# Side-chain chemistry at an antibody interface with a DUF2599 protein

This site on a DUF2599 domain-containing protein from Micrococcaceae posed a mixed chemical problem. Its helices and loops placed aromatic and aliphatic side chains among charged and polar groups, so a binder had to cover nonpolar surface without stranding hydrogen-bonding partners. All structures and binding outcomes described here came from computation, not from measurement.

Target sequence: MNSIYPITADPWLGVDLYTNVYISTGGDADGQGWKINATPTTWGKANRAPHIWFAHRDELKTKAGRWNESVQEQLYCHIAGYPRSLPEYNLESWRPVVNWSISLAKYRCNPYSGAIS

Starting antibody Fv: VH: DVQLQESGPSLVKPSQTLSLTCSVTGDSITFDVWSWIRKFPGNRLEYMGYVIYDGSTYYNPSLKSRISITRDTSKNQYYLDLNSVTTEDTATYYCANLLLIYWGQGTLVTVSA VL: DIVLTQSPATLSVTPGNSVSLSCRASQSIRNYLHWYQQKSHESPRLLIKFASERFSGIPSRFSGSGSGTDFTLSINSVETEDFGMYFCQQNAIANFTFGGGTKLEIK

Backbone model:
Amino acid sequence: MNSIYPITADPWLGVDLYTNVYISTGGDADGQGWKINATPTTWGKANRAPHIWFAHRDELKTKAGRWNESVQEQLYCHIAGYPRSLPEYNLESWRPVVNWSISLAKYRCNPYSGAIS
Amino acid sequence: DVQLQESGPSLVKPSQTLSLTCSVTGDSITFDVWSWIRKFPGNRLEYMGYVIYDGSTYYNPSLKSRISITRDTSKNQYYLDLNSVTTEDTATYYCANLLLIYWGQGTLVTVSA
Amino acid sequence: DIVLTQSPATLSVTPGNSVSLSCRASQSIRNYLHWYQQKSHESPRLLIKFASERFSGIPSRFSGSGSGTDFTLSINSVETEDFGMYFCQQNAIANFTFGGGTKLEIK
């Protein structure tokens, strides 16, 4: 009996929210971490509605080919928080999972080991 | 020790701007992110938006271009302006921090001719 | 938007009995669900954060459970001061939303 595979969002239906997405490695103590470096478009900087947040997630997850809950909350923190002058978001796999609103309020989107969620 | 207090008019006429002040004591407003929330008759709560440390803002899309949240760090106050109000904007308005831990007591604003 | 649906709308209880309040999210929000109490003429008070973590100073008769889309606030042995409105709230994404509330009232 065939199981039905999950259907992913169709990425080509969305407007590009990021123009330059690339991966860096080796930023954590064990050299196992990875970092998503992503440059938002003007559209990506302007759009903060809830369904656009999921489009941000889906576009970056697809373009980066790597994902975890920590980088998801870091992404949401960057979308939620200003300043819009930042040329690039740096989402680091080794940071603890901290809800974006706590991260924004207490850690300016850069929670560290031992951060209180 | 953080305390928030809303102030402003309790009655606003339709088409005017509703303007409220939140006075914060017990901490500097530069150490948190600050929000406005309102409760309509019938107990529906609506998150309106926030202002962060550098004055940047987030607004609920339903309020779009009608809302402005600003701050004055020298007075330790932040503000709500809601333009072009209608009777549907009658609500109790609360200031709170982003995490919704510290709340003001709320101020009822009635929009009526 | 993430819609939070609370049930029941009103819950009548005799003090000393236990109750459970339901909140359902329109999509998964992991454990990013928080419970508030609001008594007449007061501002909301945080009871439970992150689905199950009791906030500082909240009596142990309050507890929360659930994850994903289905969440429950339980009040063991309701006391007279517990009557009022209860709201769930999500912070999974920036447009925070609240449930419609459950009114807890004396039977």
């Amino acid at each position: 009996m065939n199981s039905i595979y999950p259907i992913t969002a169709d990425p080509w239906l969305g407007v590009d929210l990021y123009t330059n997405v690339y991966i860096s490695t080796g930023g954590d103590a064990d050299g196992q971490g990875w970092k998503i470096n992503a440059t938002p478009t003007t559209w990506g900087k302007a759009n903060r509605a809830p369904h656009i947040w999921f489009a941000h997630r889906d576009e970056l997850k697809t373009k980066a080919g790597r994902w975890n809950e920590s980088v998801q909350e870091q992404l949401y923190c960057h979308i939620a928080g200003y300043p819009r002058s930042l040329p690039e978001y740096n989402l680091e796999s080794w940071r603890p999972v901290v809800n974006w609103s706590i991260s924004l309020a207490k850690y300016r989107c850069n929670p560290y080991s031992g951060a209180i969620s | 020790d953080v305390q928030l207090q809303e102030s402003g008019p309790s009655l606003v006429k339709p088409s005017q701007t509703l303007s409220l002040t939140c006075s914060v004591t017990g901490d500097s407003i530069t150490f948190d992110v600050w929000s406005w929330i309102r409760k309509f008759p019938g107990n529906r709560l609506e998150y309106m938006g926030y202002v962060i440390y550098d004055g940047s803002t987030y607004y609920n899309p339903s309020l779009k271009s009608r809302i402005s949240i600003t701050r004055d760090t020298s007075k330790n106050q932040y503000y709500l302006d809601l333009n072009s109000v209608t009777t549907e904007d009658t609500a109790t308005y609360y200031c709170a921090n982003l995490l919704l831990i510290y709340w003001g007591q709320g101020t009822l604003v009635t929009v009526s001719a | 938007d993430i819609v939070l649906t609370q049930s029941p709308a009103t819950l009548s209880v005799t003090p000393g009995n236990s109750v459970s309040l339901s909140c359902r999210a329109s999509q998964s929000i992991r454990n990013y669900l928080h419970w508030y109490q609001q008594k007449s003429h007061e501002s909301p008070r945080l009871l439970i954060k992150f689905a199950s973590e009791r906030f500082s100073g909240i009596p142990s008769r309050f507890s929360g459970s659930g994850s994903g889309t289905d969440f429950t606030l339980s009040i063991n042995s309701v006391e007279t001061e517990d009557f009022g409105m209860y709201f769930c709230q999500q912070n999974a994404i920036a447009n925070f939303t609240f449930g419609g509330g459950t009114k807890l009232e004396i039977k």

Heavy- and light-chain residues carry the prefixes H: and L:, and unprefixed residues belong to the target. Numbering is sequential along each chain.

## Mutant 1

H:I52T with L:A94L left computed binding about level with the starting design, which was retained. The smaller threonine in CDR-H2 only grazed Gly81, against which isoleucine had rested. In CDR-L3, leucine met Trp53 and Trp100 as alanine had, finding no new partner.

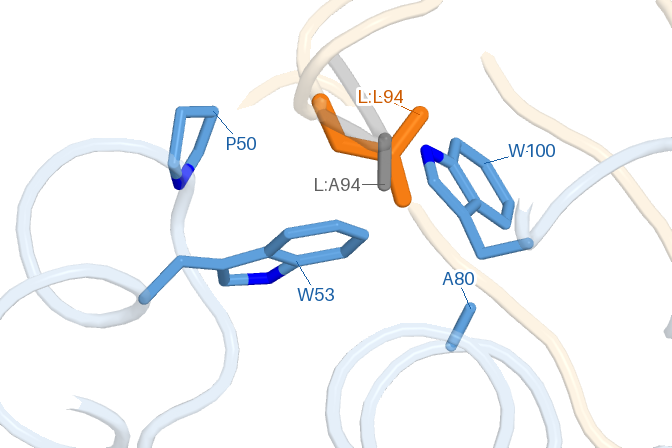
L:A94L is shown with target Pro50, Trp53, Ala80 and Trp100 (old side chain gray, new orange, target blue). The close-ups each come from a single predicted structure, whose polar contacts are dashed; the description keeps to bonds found in a majority of the models.

## Mutant 2

H:L99I made no appreciable difference to the modelled interaction and was dropped. This CDR-H3 residue lost contact with Ser101 but stayed against Ile102, suggesting that either aliphatic isomer suited that nonpolar neighbor.

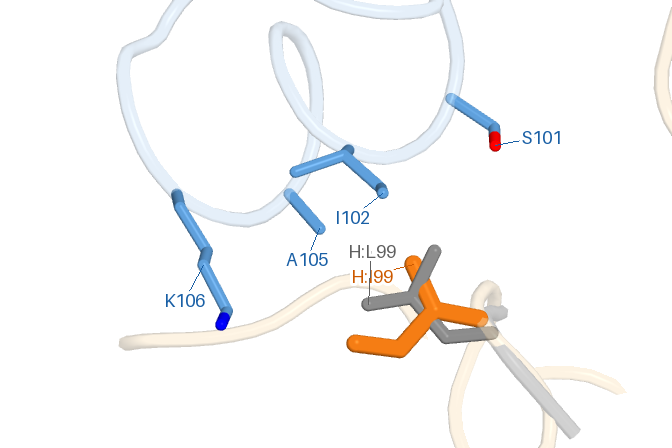
H:L99I is shown with target Ser101, Ile102 and Ala105.

## Mutant 3

The combination of L:F50Q, L:N91S and L:I93L was predicted to bind more tightly and became the best design so far. L:Gln50 exchanged ring contacts with Asn99, Ile102 and Ser117 for a hydrogen bond to Ser117. L:Ser91 preserved the bonds to Asn99 and Trp100 but not Ser101, while L:Leu93 still covered Pro50, Trp53 and Phe54. No mutation could be credited individually.

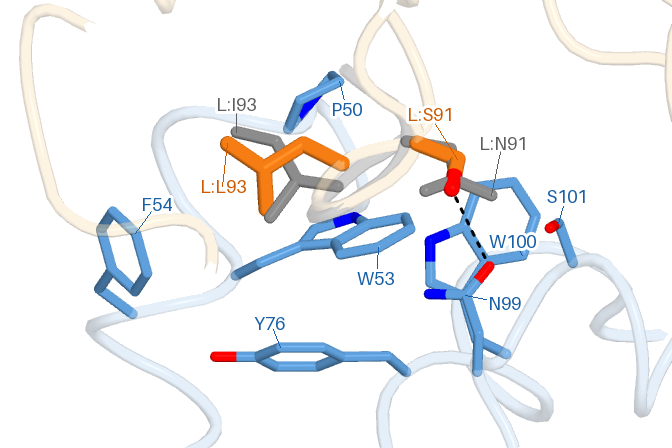
L:I93L and L:N91S appear with target Trp53, Phe54, Asn99 and Trp100.

## Mutant 4

With H:Y50W and L:Y32Q, computed binding went down sharply, and neither was kept. Tryptophan retained the nonpolar contacts of H:Tyr50 but, lacking its hydroxyl, lost the hydrogen bond to the Ala80 backbone. In CDR-L1, glutamine left Glu73 and bonded to Asn99, which lost its bond to the L:Ser91 side chain. Either mutation could have been responsible.

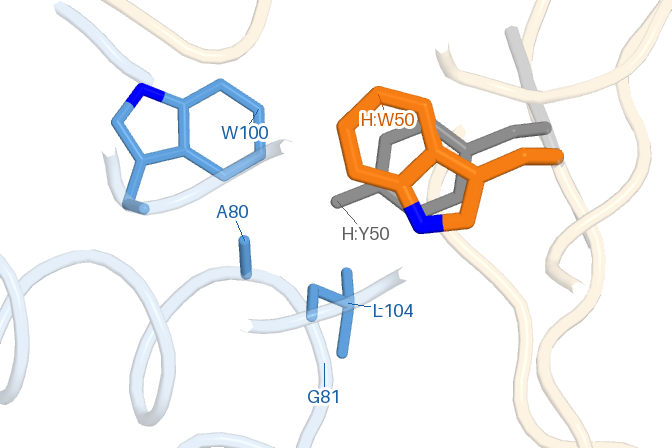
H:Y50W is shown with target Ala80, Trp100 and Leu104.

## Mutant 5

L:Y32D and L:F96P were predicted to destabilize the complex greatly and were discarded. Aspartate bonded to Asn99 but gave up the tyrosine's contact with Glu73, a like-charged residue. Proline removed the aromatic contact with Trp100 and may also have strained CDR-L3, where L:Leu93 parted from Phe54.

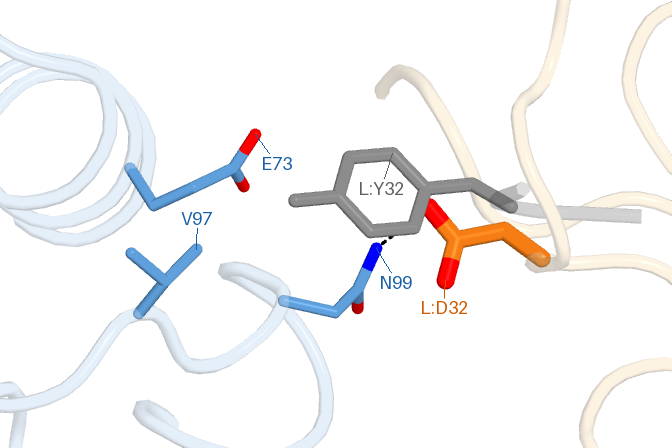
L:Y32D appears with target Glu73, Val97 and Asn99.

## Mutant 6

The modelled interaction got weaker with L:A92S, so alanine stayed. The residue's backbone hydrogen bond to Trp100 survived, and the contacts offered no clear explanation. Possibly the added hydroxyl shed water without finding a partner.

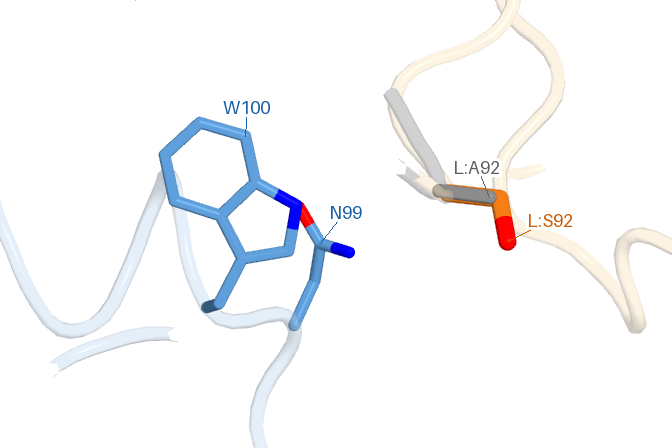
L:A92S is shown with target Asn99 and Trp100.

## Mutant 7

H:I52T and L:K49R were predicted to stabilize the complex, and both entered the best design so far. Threonine stayed against Gly81 and added a hydrogen bond to its backbone, while neighboring H:Tyr53 gained bonds to the Leu104 and Ala105 backbones. In the framework, arginine lost lysine's bond to Ser117 and sat near the similarly positive Lys106. The CDR-H2 bonds plausibly helped, although H:I52T had brought no gain in the context of mutant 1.

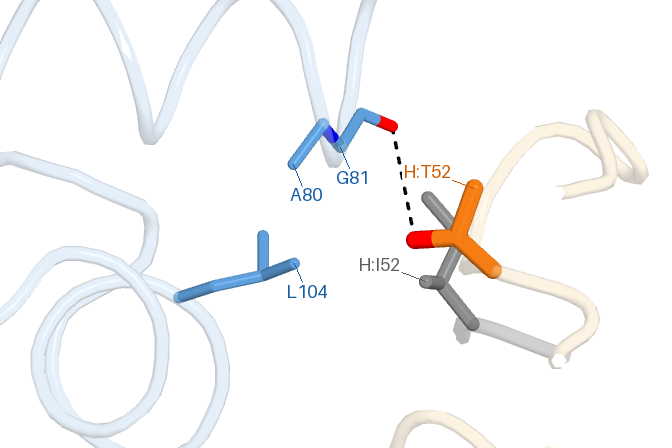
H:I52T appears with target Ala80, Gly81 and Leu104.

## Mutant 8

A mutant carrying H:D32G and L:Y32L was predicted to bind far more weakly and was set aside. Previously, H:Asp32 had only brushed Ala105, whereas L:Tyr32 had lain against Glu73 and Asn99. The new complex could not be modelled reliably, leaving no contacts to explain the decline.

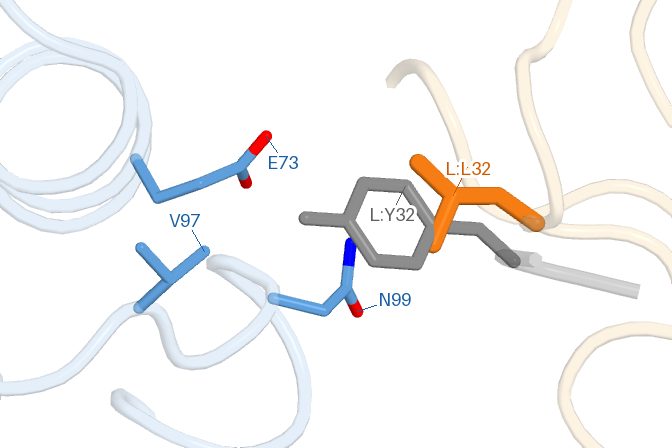
L:Y32L is shown with target Glu73, Val97 and Asn99.

## Mutant 9

H:Y50M with L:A92L lowered computed binding and was not carried forward. Methionine still touched Ala80 but did not replace the tyrosine's hydrogen bond to its backbone. Leucine kept the main-chain bond to Trp100, making the missing hydroxyl the more visible, though unproven, cause.

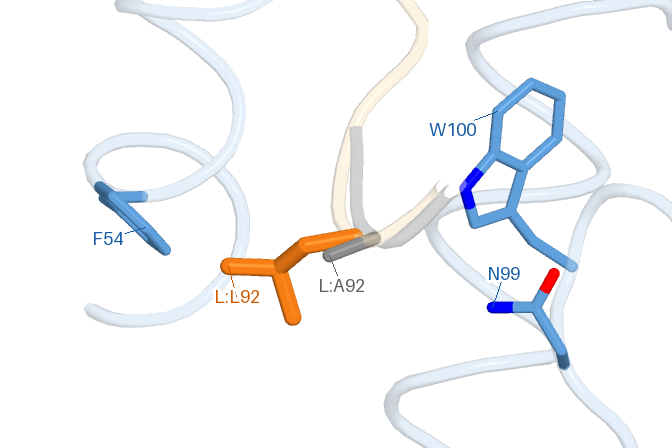
L:A92L appears with target Phe54, Asn99 and Trp100.

## Mutant 10

After L:Y32R and L:R49H, the modelled interaction became much weaker, and both were dropped. L:Arg32 formed a salt bridge with Glu73, and L:His49 removed the like-charge pairing with Lys106 while scarcely reaching Ser117. However, L:Ser91 lost its backbone and side-chain bonds to Asn99, which may have outweighed the better charge matching.

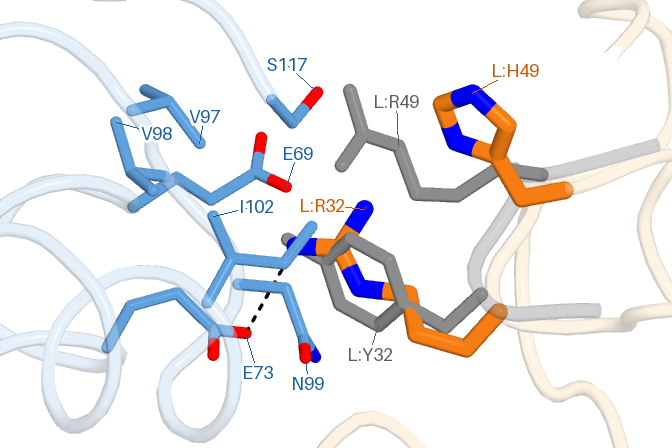
L:Y32R and L:R49H are shown with target Glu73, Asn99, Ile102 and Ser117.

## Mutant 11

Together, H:Y53W, H:L98N and L:L93I were predicted to destabilize the complex severely, and none was retained. Tryptophan lay against Arg84 and Arg108 but lost the tyrosine's bonds to the Leu104 and Ala105 backbones. Polar H:Asn98 hardly reached Ser101, where leucine had also covered Trp100 and Leu104. L:Ile93 kept its aromatic neighbors and added Pro50, so the heavy-chain mutations seemed the likelier causes.

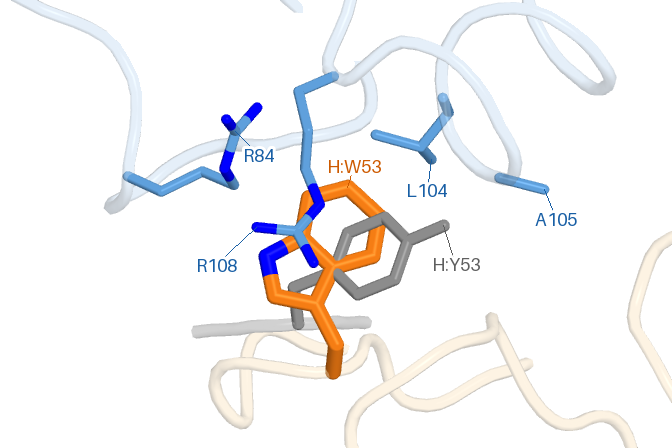
H:Y53W appears with target Arg84, Leu104, Ala105 and Arg108, with the old binder laid onto the new pose.

## Mutant 12

H:G55A, L:Y32N and L:R49P left computed binding essentially unchanged and were not adopted. H:Ala55 lost glycine's backbone bond to Arg84, and L:Pro49 made no lasting contact, removing the positive charge near Lys106. L:Asn32 left Glu73 and bonded to Asn99, which lost its bond to the L:Ser91 side chain. Mutants 4 and 5 shared that pattern, so it alone could not explain their declines.

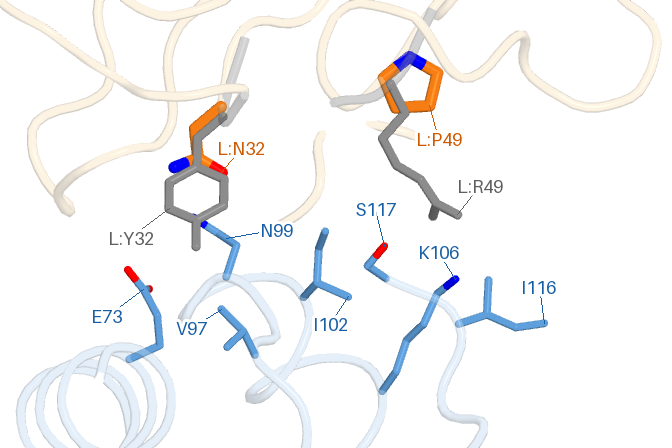
L:Y32N and L:R49P are shown with target Glu73, Asn99, Lys106 and Ser117.

## Mutant 13

Computed binding fell steeply with H:Y53F and H:L99A, which were discarded. Phenylalanine remained against Leu104 and Arg108 but had no hydroxyl for the Leu104 and Ala105 backbones, and adjacent H:Thr52 lost Gly81. Alanine was apparently too short to cover Ser101, Ile102 and Ala105 as leucine had. The polar and nonpolar losses could not be separated.

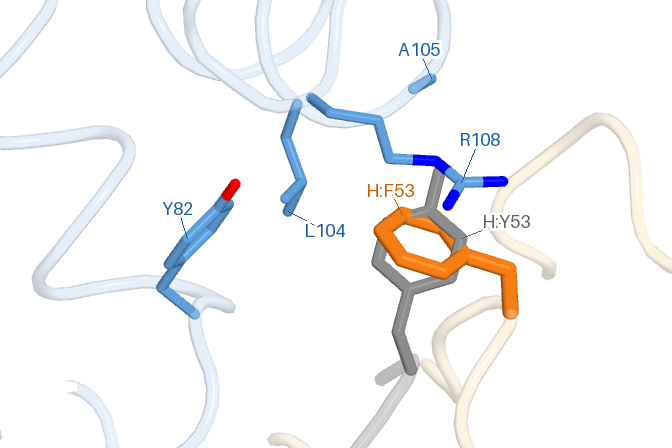
H:Y53F appears with target Tyr82, Leu104, Ala105 and Arg108.

## Mutant 14

The L:A92M mutant was predicted to bind about as tightly as the best design so far, which stood. The backbone bond to Trp100 persisted, and the longer side chain added no contact. Given the serine result, polarity seemed to matter more than size here.

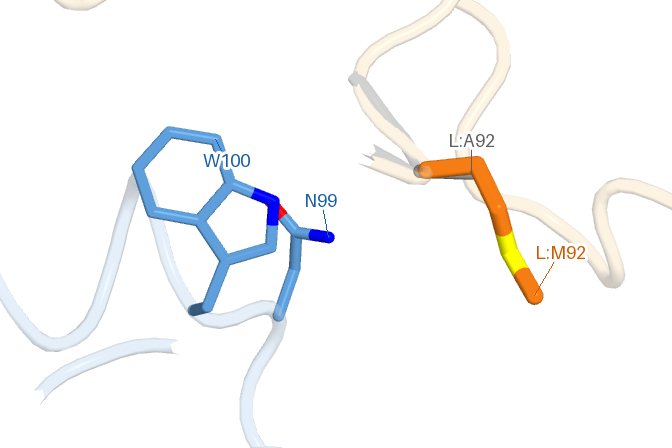
L:A92M is shown with target Asn99 and Trp100.

## Mutant 15

H:D54F made the modelled interaction stronger, giving a new best design so far. Aspartate had hydrogen-bonded to Ser85, whereas phenylalanine settled against Tyr82 and Pro83. Nearby, H:Ser56 took over from H:Thr52 in bonding to the Gly81 backbone, and H:Tyr53 lost Tyr82 and its bond to Ala105. Aromatic rings pair well with tyrosine and proline, and that burial probably repaid the lost hydrogen bonds.

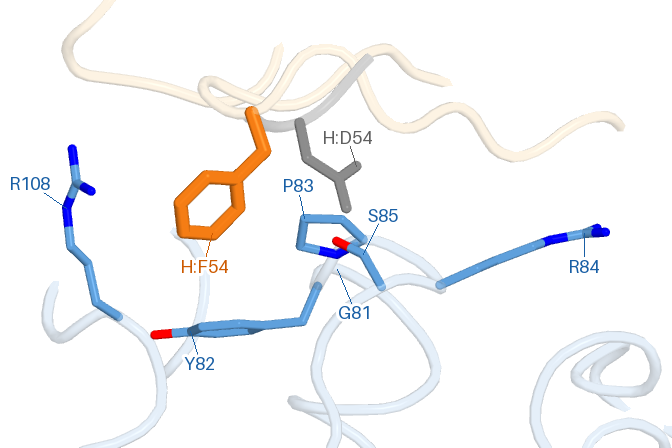
H:D54F appears with target Gly81, Tyr82, Pro83 and Ser85.

## Mutant 16

Combining H:Y50R, L:Y32L and L:N95I was predicted to weaken binding greatly, and none was kept. The replaced residues had respectively bonded to the Ala80 backbone, lain against Glu73 and Asn99, and touched Pro50. As with mutant 8, which also carried L:Y32L, no dependable binding geometry emerged, so the cause remained unresolved.

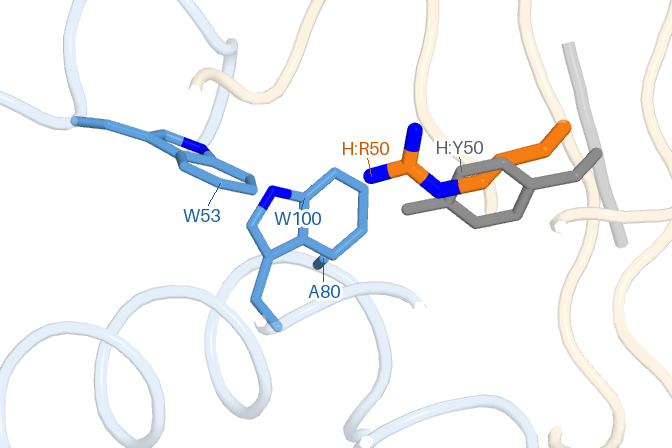
H:Y50R is shown with target Trp53, Ala80 and Trp100.

## What the target favored

Mutant 15 was the best overall and was predicted to bind far more tightly than the starting design, with a confidently modelled interface. It carried H:I52T, H:D54F, L:K49R, L:F50Q, L:N91S and L:I93L.

Final sequence: VH: DVQLQESGPSLVKPSQTLSLTCSVTGDSITFDVWSWIRKFPGNRLEYMGYVTYFGSTYYNPSLKSRISITRDTSKNQYYLDLNSVTTEDTATYYCANLLLIYWGQGTLVTVSA VL: DIVLTQSPATLSVTPGNSVSLSCRASQSIRNYLHWYQQKSHESPRLLIRQASERFSGIPSRFSGSGSGTDFTLSINSVETEDFGMYFCQQSALANFTFGGGTKLEIK

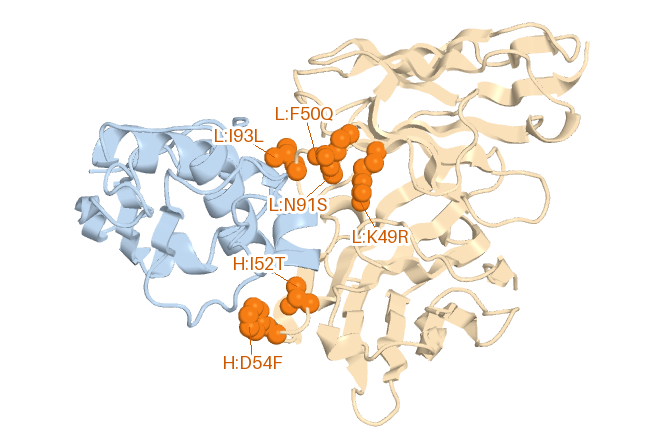
The final complex is shown with the target pale blue, the binder pale orange and the mutated side chains as orange spheres.

On the heavy chain, the predictions favored an aromatic ring at H:54 against Tyr82 and Pro83, the only gain traced to a single mutation. They also appeared to favor hydroxyl-bearing residues facing the target's backbone, notably H:Tyr50 at Ala80 and H:Tyr53 at Leu104, and leucine-sized aliphatic groups at H:98 and H:99 along the helix from Ser101 to Ala105.

On the light chain, the preferred model anchored L:Ser91 and the L:92 backbone to the Asn99–Trp100 segment, with alanine or methionine accepted at L:92. Nonpolar L:Leu93, L:Ala94 and L:Phe96 covered Trp53, Phe54 and Trp100, while L:Arg30 paired with Glu69. Tyrosine was the safest choice at L:32, although asparagine was tolerated in one combination.

The predictions disfavored serine at L:92. Less certainly, because the mutations came in groups, they argued against replacing H:Tyr50 or H:Tyr53, removing nonpolar bulk from CDR-H3 or L:96, and placing leucine, glutamine or a charged residue at L:32.